A nanobody against a lipocalin-like protein from Anseongella ginsenosidimutans

Our target was a lipocalin-like protein from Anseongella ginsenosidimutans, with this sequence: MLKFLMIAFMVTVFTSQGQAQEKNWTGTWQYSAPSADYPYQNGKIIFSGEEKELKVVLETNGRKIEARNIKAAKNQVSFDLTIEGELIKVSLQVKDKKLTGTASYSGGEIALSGKRPA

The binder was a nanobody, and it began like this: EVQLVESGGGLVQAGGSLRLSCAASGSISGIILMGWYRQAPGKQRVVVASINSDGNIHYSNSVKGRFTISRDNAKNTVYLQMNSLKPEDTAVYYCWLIDDDLNSYWGQGTQVTVSS

Backbone model:
């Protein structure tokens, strides 16, 4: 009786610990890039995985585009996208559940902003 | 509704200066990012300078060291001081902001023409 109670208590205590956010940018963001070409003006940016297996996916208008060359810090993340054969370099800053940054391509830069989904 | 009104554009000789102003009016719940885009004939509208809610500033490489963005939070006004102007700076300049709900607002644009 006492042995089973101790085991159940240990399992309960063990399962209530150790969940922490690692980076401010992880998870899903709703983004807007109003000056981008249609259909890339709005969508989601999804950050998942850990440092060695970090994934970034842009979801827009039924498309999923995986990023490459992902570099991340606590409040910053950068990555590359290939969109219709063109290299796009994205640089983002995160603070207070707001995301701001730029997407750079051969013609210049466009602003990119985001917020957490409702 | 939010309205953006630009002023300060015009015709200037290369090497000259202009100061653009953009006043935002209406009910604005909060601003994530605001600044200036420009569009040259036949080209896409691109960022010139921006300032976010934390005061972090971005300049495009083509204007760094020549242009200065600033903001008066009390007046919801953003400024662009443009020095050492070049003919390639010729464009329509648009004031722009995005609010906390990701709604975008654009001014009607002001023409800047830099003669050689």
């Amino acid at each position: 009786m006492l042995k089973f109670l101790m085991i159940a208590f240990m399992v309960t205590v063990f399962t209530s610990q150790g969940q922490a956010q690692e980076k401010n940018w992880t998870g899903t963001w709703q983004y807007s890039a109003p000056s981008a070409d249609y259909p890339y003006q709005n969508g989601k940016i999804i950050f998942s995985g850990e440092e060695k297996e970090l994934k970034v996916v842009l979801e827009t208008n039924g498309r999923k585009i995986e990023a490459r060359n992902i570099k991340a810090a606590k409040n910053q993340v950068s990555f590359d996208l290939t969109i219709e054969g063109e290299l796009i370099k994205v640089s983002l800053q995160v603070k207070d559940k707001k995301l701001t940054g730029t997407a750079s391509y051969s013609g210049g830069e466009i602003a990119l902003s985001g917020k957490r989904p409702a | 509704e939010v309205q953006l009104v630009e002023s300060g554009g015009g015709l200037v000789q290369a090497g000259g200066s202009l100061r653009l102003s953009c006043a935002a009016s209406g009910s604005i719940s909060g601003i994530i990012l605001m600044g200036w885009y420009r569009q040259a004939p036949g080209k896409q509208r691109v960022v010139v300078a921006s300032i976010n809610s934390d005061g972090n500033i971005h300049y495009s490489n083509s204007v760094k060291g020549r242009f200065t963005i600033s903001r008066d939070n009390a007046k919801n006004t953003v400024y662009l001081q443009m020095n050492s102007l070049k003919p390639e700076d010729t464009a329509v300049y648009y004031c722009w902001l995005i609010d906390d709900d990701l709604n975008s607002y654009w001014g009607q644009g002001t023409q800047v023409t830099v003669s050689s």

The site lay mostly on the target's strands, around Q30 to S32 and from Q93 to K115, with loop residues such as P34, S35 and D96 alongside. All three CDRs, the nanobody's variable loops, reached it, as did part of the framework. Numbering runs sequentially along each chain, without an antibody scheme. Every structure and change in binding here was computed, and none was measured.

Trial 1 made the substitution D101S in CDR3, and predicted binding stayed about the same. The aspartate had formed a salt bridge with target K115, which serine only grazed, and the bridge from binder D100 to target K98 also disappeared. Those charge pairs apparently added little, so the starting design remained the running best.

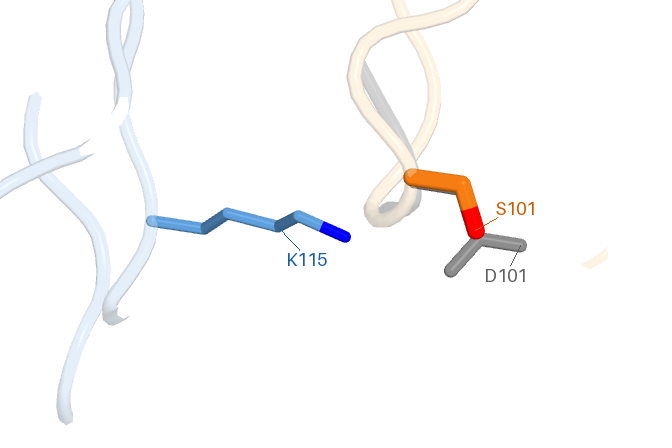
D101S is shown beside target K115, with the old side chain gray, the new one orange and the target blue. In every panel, a dashed line is a polar contact in that particular model; a bond that most other predictions lack is treated as absent in the text.

Trial 2 introduced N52P in CDR2, and this design was predicted to bind more tightly. Asparagine had rested against target T100 and hydrogen-bonded to it, whereas proline only brushed T100 and Q93. Nearby, however, binder D54 gained a salt bridge with target K95, and binder N56 a backbone hydrogen bond to target Q93. Proline restricts the backbone, so it may have held the loop in a shape that suited its neighbors. N52P was carried forward.

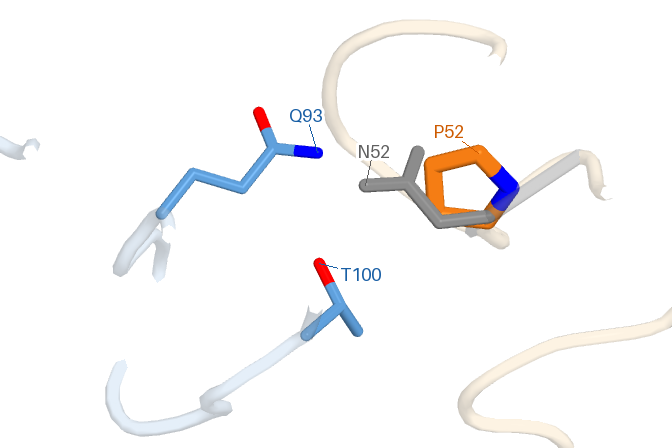
N52P is shown with target Q93 and T100.

With I98S in CDR3, trial 3 gave a nanobody predicted to bind more tightly than the running best. Isoleucine had leaned on target S113. Serine hydrogen-bonded to it instead, and binder I32 now reached S113 too. A small hydroxyl side chain was plausibly a better partner for the target's hydroxyl than a bulky hydrocarbon. I98S was kept.

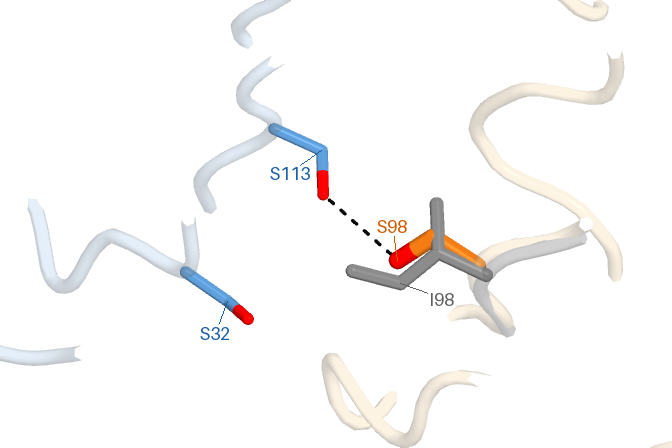
I98S is shown with target S32 and S113.

Trial 4 combined N56D in CDR2 with S98T and S104N in CDR3, and the prediction was tighter binding. Binder position 56 kept its backbone hydrogen bond to target Q93. T98 lay against target S113 without serine's hydrogen bond, and binder I32 lost its contact there. N104 stayed against target P34 and added a hydrogen bond to target S32, perhaps because its amide reached farther. That bond may have helped, but no substitution could be credited separately. All three entered the running best.

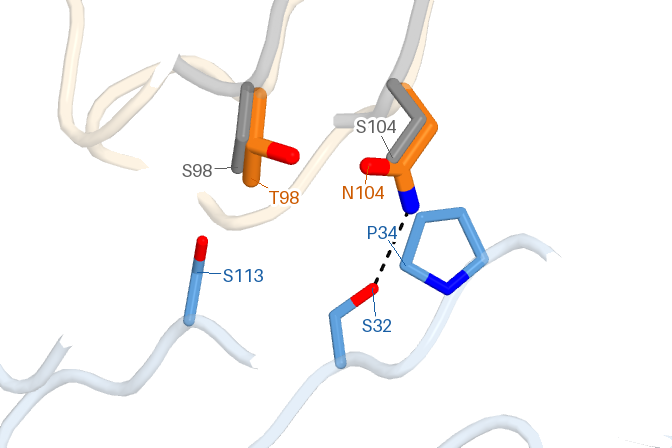
S104N and S98T are shown with target S32, P34 and S113.

In trial 5, D54E in CDR2 left predicted binding essentially unchanged. The longer glutamate lay against target K95 and D96, losing the salt bridge to the first while staying near the like charge of the second. That bridge seemed dispensable, and the running best kept D54.

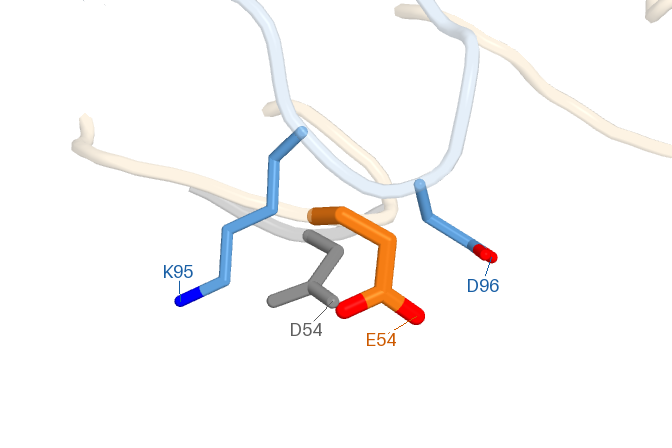
D54E is shown with target K95 and D96.

Trial 6 tested L102S in CDR3, and the variant was predicted to bind far more weakly. Leucine had nestled against two stretches of the target, Q30, Y31 and S32 on one side and S113, G114 and K115 on the other. Serine only skimmed S32 and K115. The losses spread, as binder V47 came off target A111, binder T98 came off target S113, and binder D101 lost its bridge to target K115. Leucine's nonpolar bulk probably anchored CDR3, since even polar residues offer backbone and carbon atoms to pack against. L102 stayed.

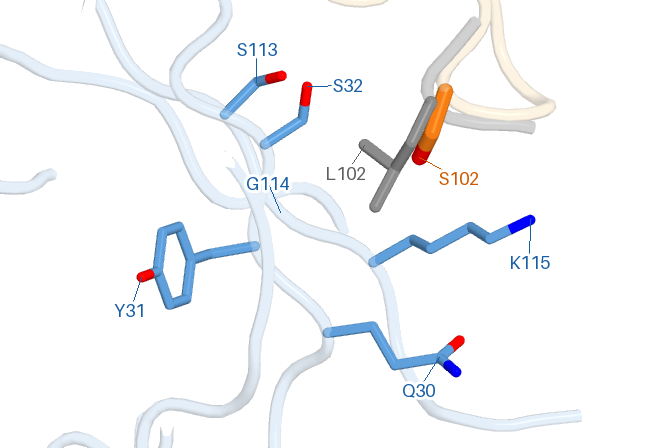
L102S is shown with target Q30 to S32 and S113 to K115.

Trial 7, S53T in CDR2, made no appreciable difference to predicted binding. Serine's hydrogen bond to target K98 gave way to a glancing contact, suggesting that the bond was worth little. The substitution was not retained.

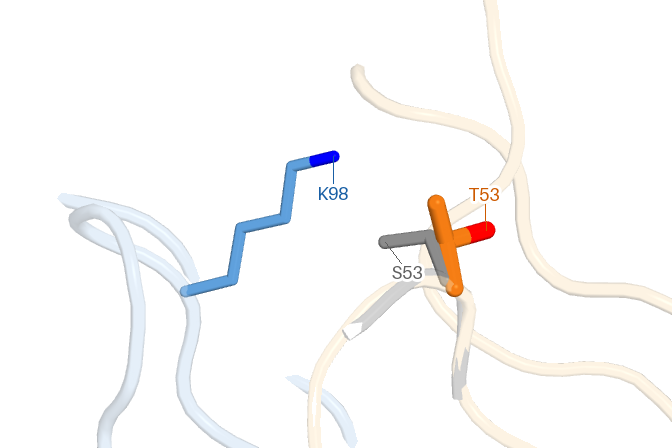
S53T is shown with target K98.

Trial 8 made the reversion D56N in CDR2, and the design was predicted to bind about as tightly as before. Asparagine kept the backbone hydrogen bond to target Q93 and added a further bond to it, with no evident benefit. This suggested that the gain in trial 4 came from the CDR3 substitutions, singly or together. D56 remained.

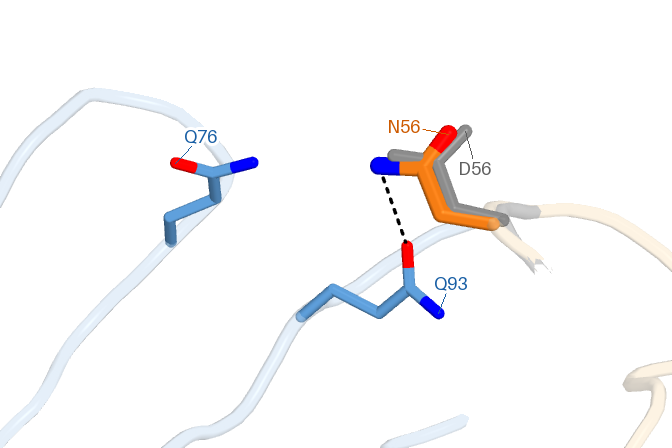
D56N is shown with target Q76 and Q93.

Trial 9 brought together S53F and G55D in CDR2 and L102D in CDR3, and predicted binding was far weaker. Previously, S53 had hydrogen-bonded to target K98, G55 had lightly touched target Q93 and K95, and L102 had covered its broad patch. The variant could not be placed reliably on the target, so its contacts were unknown. A charge in leucine's place was a reasonable suspect, given trial 6, but the other substitutions could have contributed. None was kept.

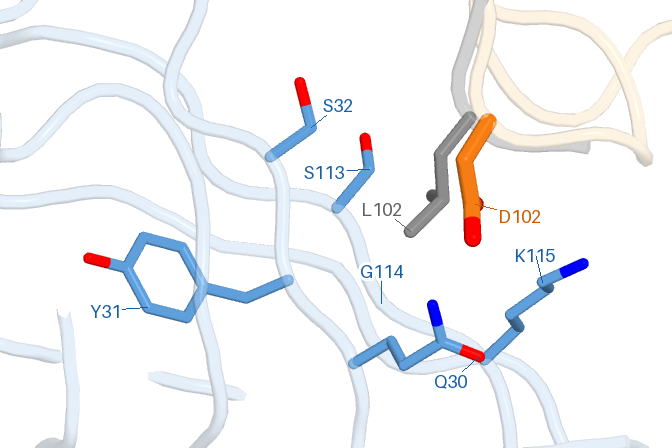
L102D, with the variant laid onto the earlier design's pose, is shown with target Q30 to S32 and S113 to K115.

For trial 10, the substitution was D54N in CDR2, and predicted binding held level. The neutral amide gave up the salt bridge with target K95 but hydrogen-bonded to target D96, where like charges had faced each other. These effects may have cancelled, or each may have been small. The running best stood.

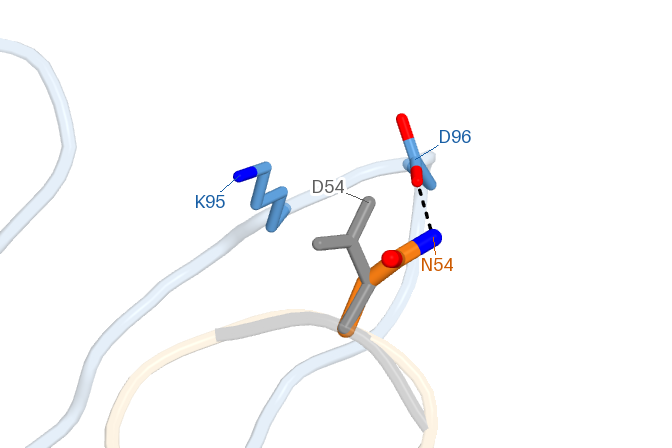
D54N is shown with target K95 and D96.

Trial 11 joined I32L and L33M in CDR1 to T98L in CDR3, yielding a design predicted to bind much more weakly. The new CDR1 residues still lay against target K98 and T100, respectively, but L98 hardly met target S113. In the framework, binder V46 lost target G108, and binder V47 lost target I110 and A111. The altered shapes may have shifted how the nanobody sat. Trouble from a bulky residue at binder position 98 would fit trial 3, although this trial did not isolate it. All three were discarded.

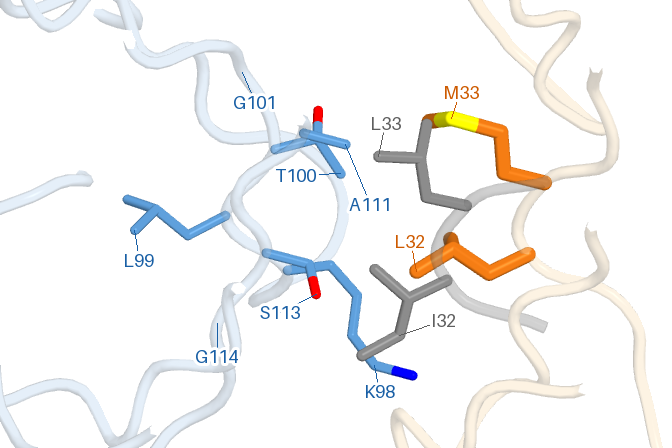
I32L and L33M are shown with target K98 to G101, A111, S113 and G114.

Trial 12 tried D56T in CDR2, with much the same predicted binding. The backbone hydrogen bond to target Q93 dwindled to a slight touch, so even that bond appeared optional. D56 was retained.

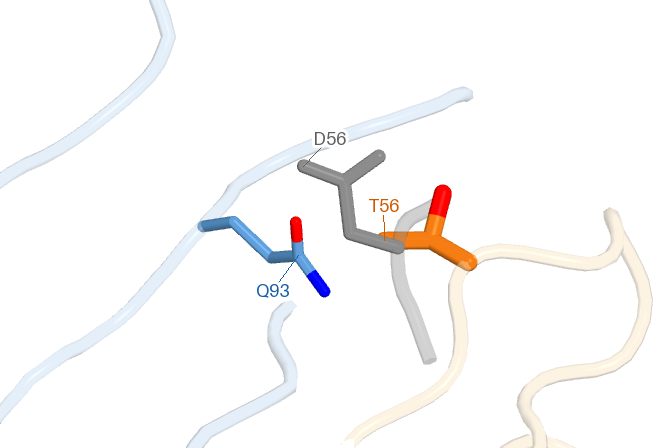
D56T is shown with target Q93.

In trial 13, D101Y in CDR3 was predicted to bind neither more tightly nor more weakly to any real degree. Tyrosine lost the salt bridge and scarcely reached target K115. As with serine in trial 1, removing the charge seemed to cost little, and the running best was unchanged.

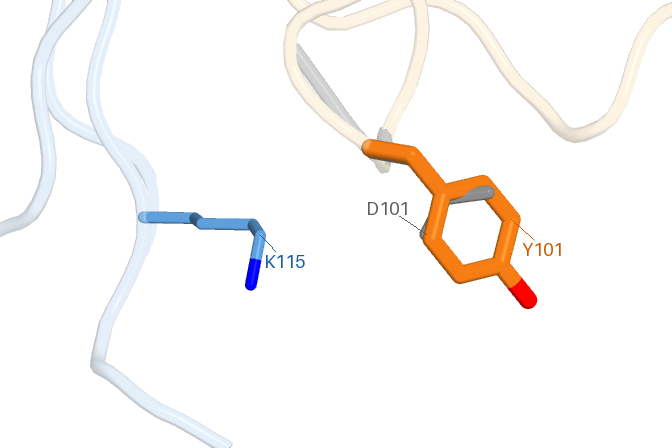
D101Y is shown with target K115.

Trial 14 put D54V into CDR2, and predicted binding was comparable to that of the running best. Valine sat against target K95, D96 and K98, with neither the salt bridge nor the like-charge pairing, while binder I32 lost its contact with target K98. Acidic, neutral polar and nonpolar residues had thus all fared alike here. D54 stayed.

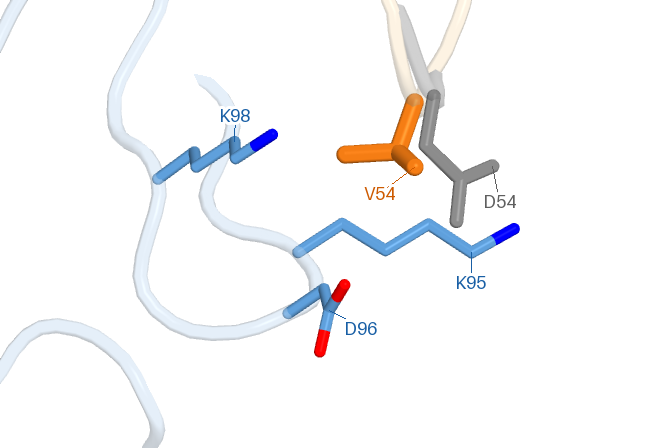
D54V is shown with target K95, D96 and K98.

Trial 15 combined L33R in CDR1 with D101S and N104Q in CDR3, and the result was predicted to bind far more weakly. L33 had rested on target T100, D101 had paired with target K115, and N104 had met target S32 and P34. No dependable arrangement of the new complex emerged. D101S alone had been tolerated in the starting design, so suspicion fell on the long, charged arginine, the longer glutamine, or both. The set was dropped.

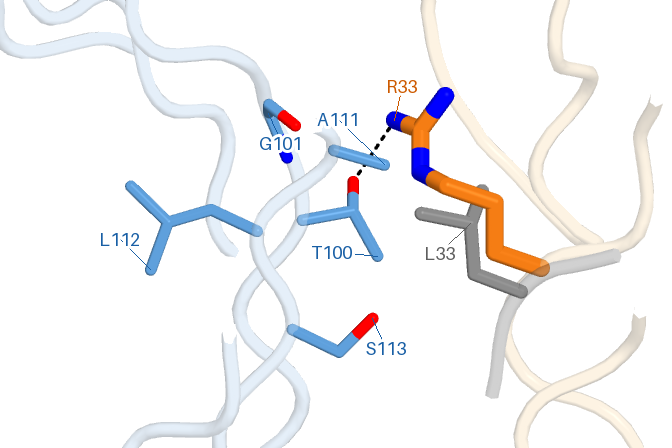
L33R is shown with target T100, G101 and A111 to S113.

Trial 16 made S53E in CDR2, and predicted binding hardly moved. Serine's hydrogen bond to target K98 was lost, and glutamate, despite its complementary charge, only brushed that lysine without forming a salt bridge. S53 was kept.

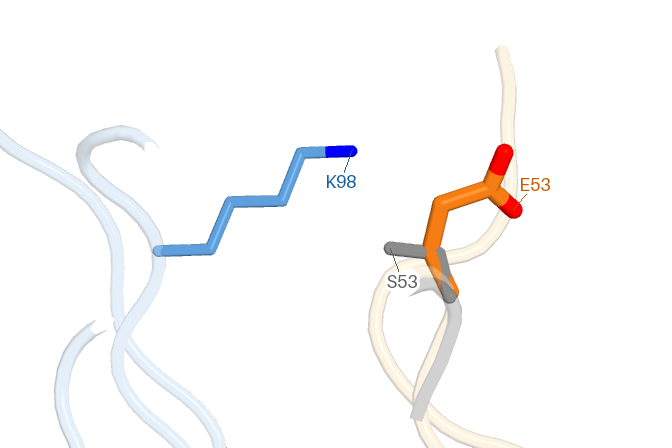
S53E is shown with target K98.

The best design overall was therefore the one from trial 4. It carried N52P, N56D, I98T and S104N relative to the start, and was predicted to bind far more tightly, with a confidently modelled interface.

Here was its sequence: EVQLVESGGGLVQAGGSLRLSCAASGSISGIILMGWYRQAPGKQRVVVASIPSDGDIHYSNSVKGRFTISRDNAKNTVYLQMNSLKPEDTAVYYCWLTDDDLNNYWGQGTQVTVSS

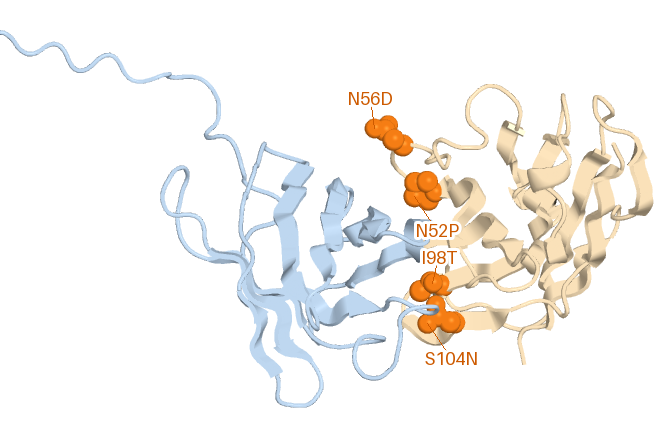
The whole final complex is shown with the target pale blue, the binder pale orange and the side chains that differ from the start as orange spheres.

So what did this target want from a binder? The predictions favored leucine at binder position 102, spanning target Q30 to S32 and S113 to K115. They also favored proline at binder 52 and a small hydroxyl residue at 98, facing target S113. Asparagine at binder 104, reaching target S32, belonged to the best combination, though it was never tested alone.

The framework supplied contacts throughout the improvement from start to finish, with binder Y37 on target S35 and A111, and binder V47 pairing its backbone with target E109. Neither was varied, but V47 lost packing in two designs predicted to bind far more weakly. By contrast, binder positions 53, 54, 56 and 101 tolerated every single substitution tried, even when a hydrogen bond or salt bridge vanished.

The clearest thing to avoid was a small polar residue at binder 102. Charge at 102 or 33 and leucine at 98 were also suspect, though only as parts of combinations. On the whole, the predictions favored preserving close packing across the target's strands over adjusting the charge pairs around it.